The target was uracil-DNA glycosylase-like domain-containing protein, from bacteria.

Target sequence: MHCRSFPPIASPGSWVLILGTMPGKVSLREQQYYAHPQNLFWRITAEILGFDATSAYPLRVSSLKDHGVALWDVLQSCTRESSLDADIVAHTIVPNDFGRFFTACPDIRRVCFNGAKAAALYARHVKPFLQDAPTVEYVQLPSTSPANAAIPRADKLRAWSVIKHNA

Starting minibinder sequence: QLSPEEKRRAAFERAKRRFKRIKVMYEELREKGKITPEDEEALRKLEEAFERGELSPEEKRLLAQLGFKLFEVLQQ

Computed backbone of the complex, before any changes:
């Protein structure tokens, strides 16, 4: 199955970028980031940033943008046999153009990976090839996927608090 | 720890590197017929400004305008 990720959610003034690997099956069907009802992304970010996780998707998107949070995925396209990151066919990987993204959003200070696979793919397929590497802090966060049940929600909340701007 | 002058120099160098990348991306837009005479004038003015070693408030706005167009393309 050939998969294409979404355009980024961002503002020119975004200060933090959150990266997954590639949208899952439910997200691709709904054309919405993190649409699987058991994924904690929206509940965790809503609690940290102070918006309503049960609001309509466009309002949740606006809330991220109002807090300077950008959202994207590492991969632009790949072939995958299921909605699992483990089923990605490695030679089919096409990463997103992060050089262009960082030029368009020059105030990014922190890049947060939603899970280890996103961090690994970025390190392998993106970071070595950035011509003007941005001065950013890279942070790997515990995955919000329901498959990551081993880490308690409170610990995920503490780790994810790095997406809140310290004024 | 940086002095005000060191902060200004660092910001200018970041803007200069960003402008270099903007020029490459605008070459692509030019080939696709997606740039305007206003874009060309902004690019020219900014080239002169970076040669001078500082940007006026108007020139900072021109840089922001060029960046915003690239952001719009990214959203498509």

All structures and outcomes here were predicted by computation, and none was measured experimentally.

Round 1 combined R18H, L74Y and Q75D. In the binder's first helix, Arg18 had hydrogen-bonded to the backbone of target Thr103 and rested against Pro106. In its third helix, Leu74 had touched target Arg100 and Phe101, and Gln75 had hydrogen-bonded to the backbone of target Pro8. The binder bearing these mutations was predicted to underperform the starting design by a wide margin. It could not be placed reliably on the target. Lost hydrogen bonds may have contributed, but no single mutation could be blamed.

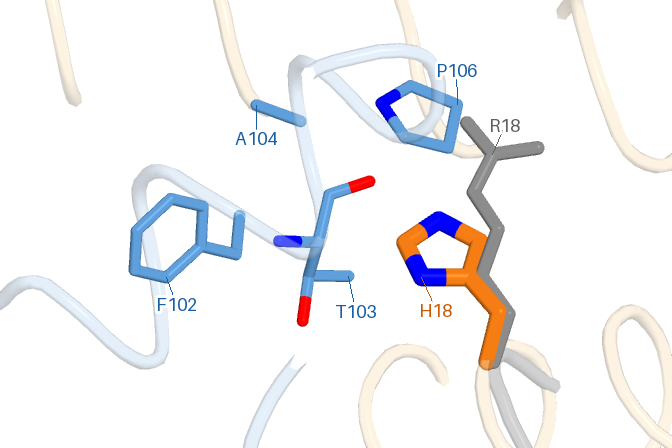
R18H laid onto the earlier pose, with the old side chain gray, the new one orange, and target Phe102, Thr103, Ala104 and Pro106 blue. These views use one predicted model apiece and draw its polar contacts as dashes; the discussion ignores those that don't recur across predictions.

Round 2 made V73K in the third helix, where Val73 had no lasting contact with the target. Basically, V73K pushed predicted binding sharply upward, and this became the best design so far. Lys73 made no lasting contact either, but the binder shifted. Its Phe68, already against target Pro12, gained Ala10, Ser11 and Ala104. Its Phe71 left target Ala10, Ser11 and Pro12 and now lay against Pro8, Arg100, Phe101 and Ala104. The benefit was probably indirect, through better seating of the two rings, although the contacts did not reveal why lysine caused the shift.

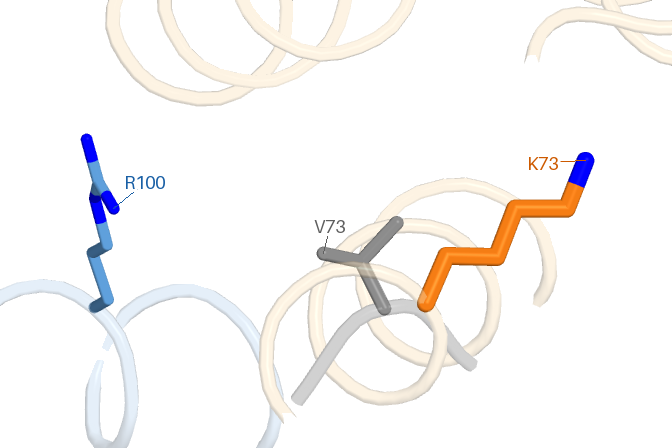
V73K with target Arg100.

Round 3 tried L63M, at a third-helix position that did not engage the target. With the best design so far as the baseline, L63M left predicted affinity about level, and it was not kept. Met63 also stayed off the interface, so one hydrophobic side chain presumably stood in for the other.

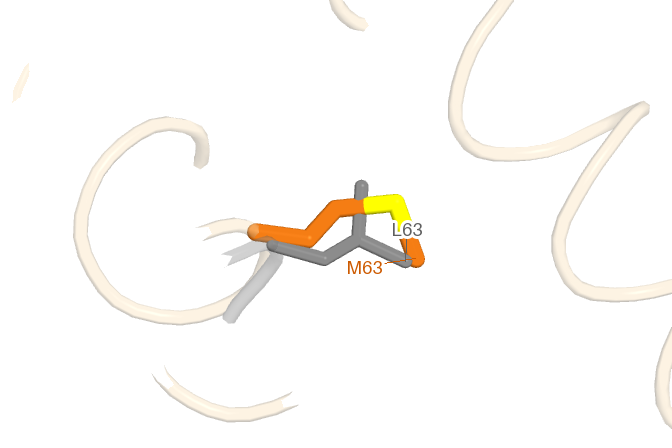
L63M, with no target residue near enough to draw.

Round 4 combined R18F, R21S and Q75D. Binder Arg18 had held the backbone of target Thr103, binder Arg21 had a hydrogen bond to Thr103 and a salt bridge to target Asp132, and binder Gln75 had leaned on target Pro8. With these mutations in place, the binder was expected to bind far worse. No dependable pose emerged. Removing both arginines plausibly stripped polar anchors from the first helix, though Q75D could also have mattered.

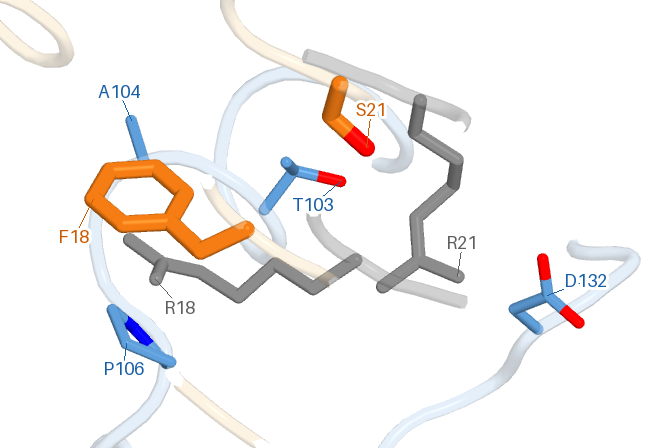
R18F and R21S with target Thr103, Ala104, Pro106 and Asp132.

Round 5 introduced I22Q, F68H and F71V. Binder Ile22 had grazed target Thr103, while the two phenylalanines had covered the target's loop at Pro8 and Ala10 to Pro12, along with Arg100, Phe101, Ala104 and Cys105. The binder bearing these mutations fell far short of the best design so far in predicted binding. Gln22 still grazed target Thr103, His68 retained only target Pro12, and Val71 just brushed target Ala104 and Cys105. As the pose moved, binder Leu74 and Gln75 picked up target Phe101 and Pro7, respectively, but binder Arg18 and Arg21 lost their hydrogen bonds to Thr103. Smaller or more polar side chains probably covered this largely nonpolar patch poorly.

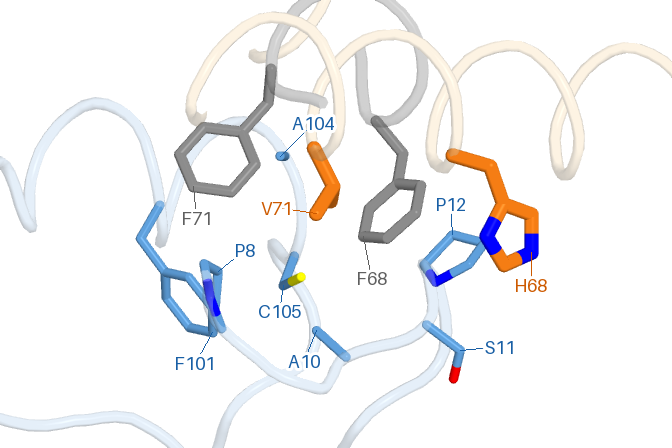
F71V and F68H with target Pro8, Ala10, Ser11, Pro12, Phe101, Ala104 and Cys105.

Round 6 made R18T alone, replacing the arginine that bonded to target Thr103 and lay against Pro106. In essence, R18T pushed predicted binding downward. Thr18 only skimmed target Thr103, with neither the hydrogen bond nor the proline contact. Threonine can donate a hydrogen bond, but it was probably too short to deliver one here.

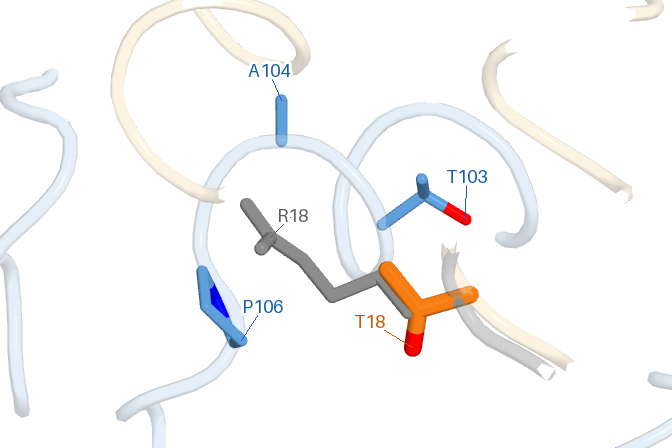
R18T with target Thr103, Ala104 and Pro106.

Round 7 combined L63M, Q65E and K73R, at third-helix positions lacking persistent target contacts. Against the best design so far, they kept predicted affinity near baseline and were not retained. None of the new residues engaged the target, and binder Met25 lost its contact with target Thr103 at little apparent cost. Arginine preserved the positive charge at position 73, perhaps explaining why it was tolerated.

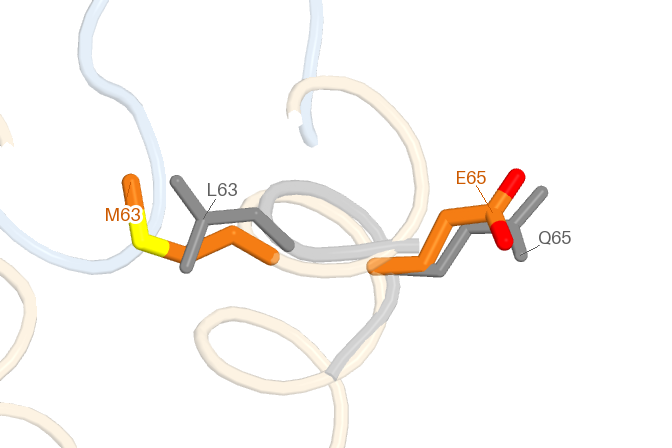
L63M and Q65E, with no target residue near enough to draw.

Round 8 made M25R in the first helix, where Met25 had nestled against target Arg100 and Thr103. With M25R in place, the binder was predicted to bind far worse. Its position on the target became uncertain, leaving no new contacts to inspect. A likely cause was that a flexible nonpolar side chain had given way to a positive charge beside the target's own positive Arg100.

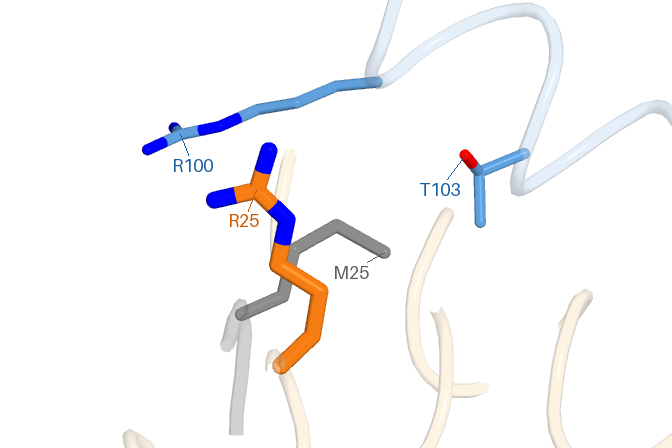
M25R with target Arg100 and Thr103.

Round 9 tried I35V in a binder loop, where Ile35 had no regular contact with the target. The binder bearing I35V was predicted to perform like the best design so far, which stayed unchanged. Val35 did not engage the target either, so trimming one carbon probably mattered little.

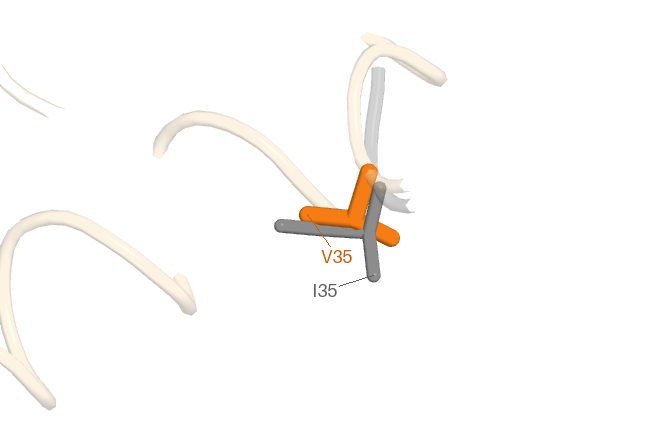
I35V, with no target residue near enough to draw.

Round 10 made R18Q, again replacing the binder's link to target Thr103 and Pro106. Basically, R18Q moved predicted binding neither up nor down, and Arg18 was retained. Gln18 preserved both the backbone hydrogen bond and the proline contact, while binder Arg21 gained packing against Thr103. This suggested that position 18 needed a hydrogen-bond donor with enough reach more than it needed a charge.

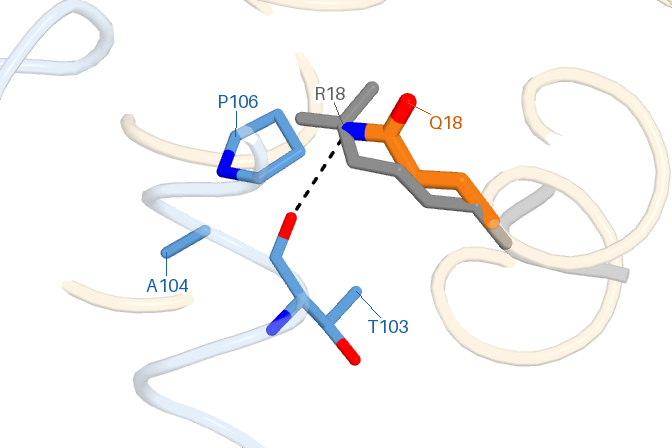
R18Q with target Thr103, Ala104 and Pro106.

Round 11 combined F68N, F71W and L74D. The binder's two phenylalanines had spanned the target's loop and helix, both touching Ala104, and its Leu74 had rested on target Arg100. With the best design so far as the baseline, these mutations greatly lowered predicted affinity. No trustworthy pose was found. Asparagine and aspartate may have sacrificed nonpolar packing, and tryptophan may have been too bulky, but their effects could not be separated.

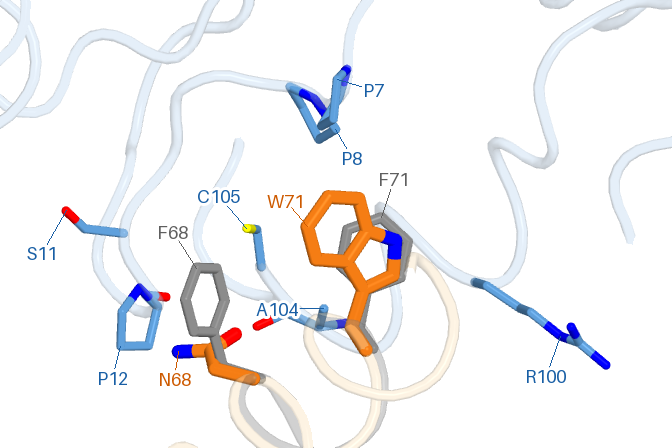
F71W and F68N laid onto the earlier pose, with target Pro7, Pro8, Ser11, Pro12, Arg100, Ala104 and Cys105.

Round 12 introduced R18E, F68V and F71V, replacing the arginine bonded to target Thr103 and both rings around target Ala104. With these in place, the binder was expected to bind much more weakly. The modelling settled on no clear arrangement. Glutamate cannot normally donate a side-chain hydrogen bond, and valine offers much less surface than phenylalanine, so both helices plausibly lost their grip.

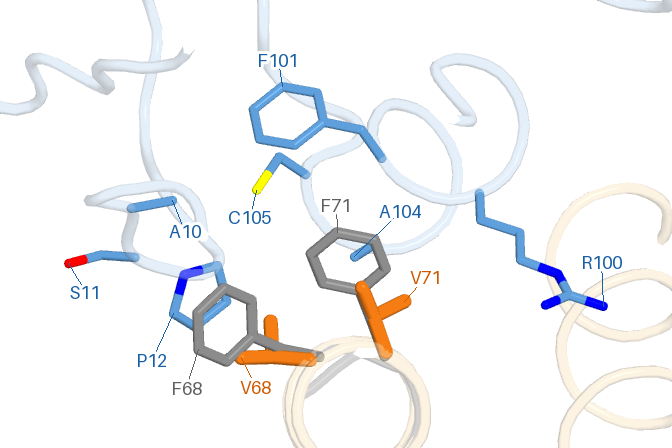
F68V and F71V laid onto the earlier pose, with target Ala10, Ser11, Pro12, Arg100, Phe101, Ala104 and Cys105.

Round 13 made R18M, at the arginine that met the target's Thr103 backbone and Pro106. The binder bearing R18M was predicted to underperform the best design so far. Met18 lay against both target residues but formed no hydrogen bond. Read alongside the threonine and glutamine variants, this implied that reach alone was insufficient and that the bond itself counted.

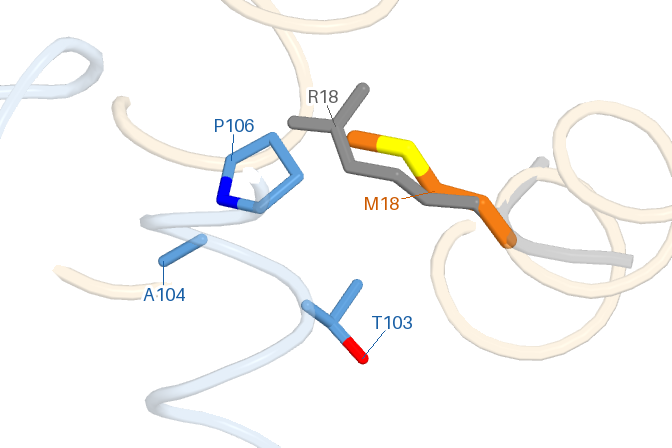
R18M with target Thr103, Ala104 and Pro106.

Round 14 tried Q75L near the binder's C-terminus, where Gln75 had touched target Pro8. In effect, Q75L left predicted binding where it was, and it was not adopted. Leu75 touched the same proline. In this pose the position seemed to supply simple packing, which either side chain could provide.

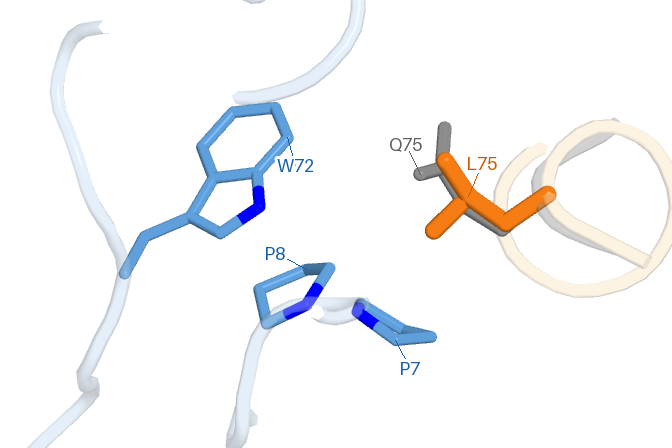
Q75L with target Pro7, Pro8 and Trp72.

Round 15 combined R21S, E28K and F71I. Binder Arg21 and Glu28 had formed salt bridges with target Asp132 and Arg100, respectively, and binder Phe71 had sat among target Pro8, Arg100, Phe101 and Ala104. Relative to the best design so far, these mutations cut predicted affinity steeply. The binder had no well-defined placement. Losing both salt bridges, putting lysine near target Arg100 and removing a ring were all plausible contributors.

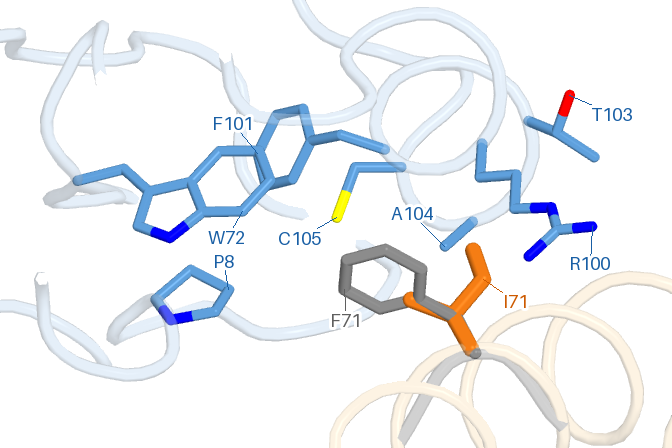
F71I laid onto the earlier pose, with target Pro8, Trp72, Arg100, Phe101, Thr103, Ala104 and Cys105.

Round 16 introduced I22Q, E28Y and F71S. Binder Ile22 had brushed target Thr103, while binder Glu28 and Phe71 had both met target Arg100, one by charge and the other by packing. With these mutations in place, the binder was predicted to bind far worse. Its pose could not be resolved with confidence. Tyrosine could not replace the salt bridge, and small, polar serine probably left the ring's space unfilled, though neither effect was isolated.

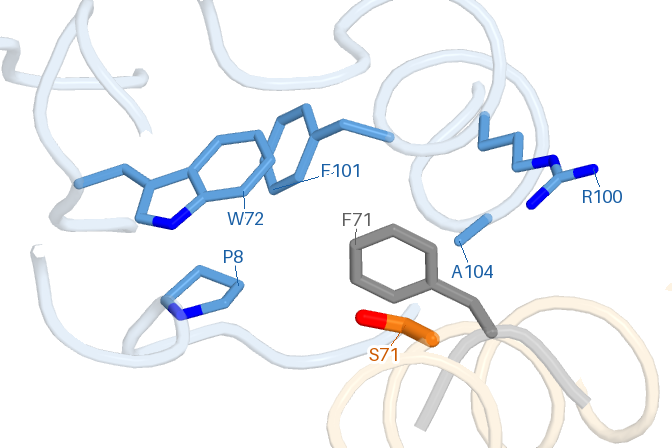
F71S laid onto the earlier pose, with target Pro8, Trp72, Arg100, Phe101 and Ala104.

Round 17 combined E40K, G67A and L74F. Glu40, in the binder's second helix, had no stable target contact, while binder Gly67 had grazed target Ala104 and binder Leu74 had rested on target Arg100. The binder bearing these mutations was predicted to outperform the best design so far, and all three were kept. Lys40 stayed off the interface, Ala67 lightly touched target Thr103 and Ala104, and Phe74 lay against target Arg100. Binder Phe71 also gained a contact with target Trp72. Aromatic rings can pair favorably with arginine, and alanine usually steadies a helix better than glycine. Either might have helped, but no mutation could be credited alone.

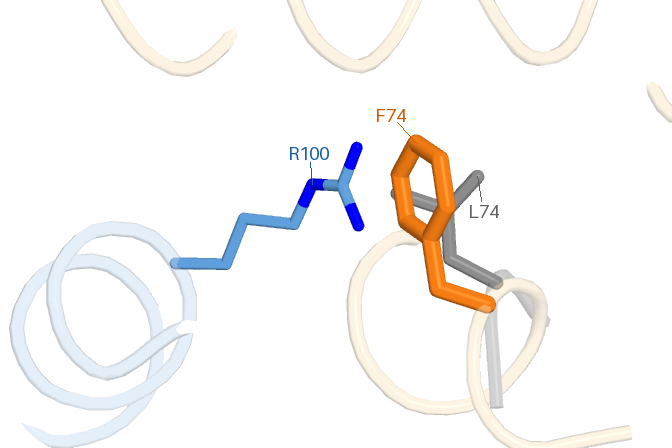
L74F with target Arg100.

The best design overall thus carried E40K, G67A, V73K and L74F. It was predicted to bind far better than the starting design, and its interface was modelled with confidence.

Final sequence: QLSPEEKRRAAFERAKRRFKRIKVMYEELREKGKITPEDKEALRKLEEAFERGELSPEEKRLLAQLAFKLFEKFQQ

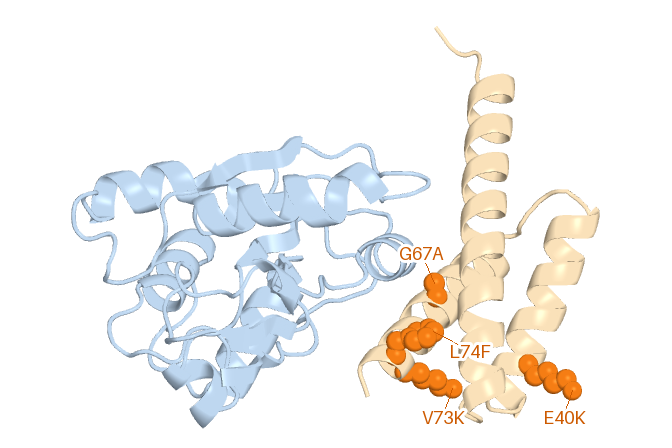
The final complex, with the target pale blue, the binder pale orange and side chains that differ from the start as orange spheres.

For this target, the predictions favored phenylalanines at binder positions 68 and 71, covering the target's Pro8 to Pro12 loop and the neighboring helix. Target Arg100 was best served by nonpolar methionine at binder position 25, an acidic partner at 28 and a hydrophobic residue at 74. Binder position 18 called for a long hydrogen-bond donor, arginine or glutamine, to reach the target's Thr103 backbone, while binder Arg21 paired with target Asp132. Lysine at binder position 73 helped greatly without a lasting contact, and position 75 accepted glutamine or leucine. The clearest things to avoid were arginine at 25 and a short or nonpolar residue at 18. Designs that replaced the rings at 68 and 71, removed the salt bridges or put aspartate at 74 or 75 also fared badly in the predictions, although those changes were only tried in combination.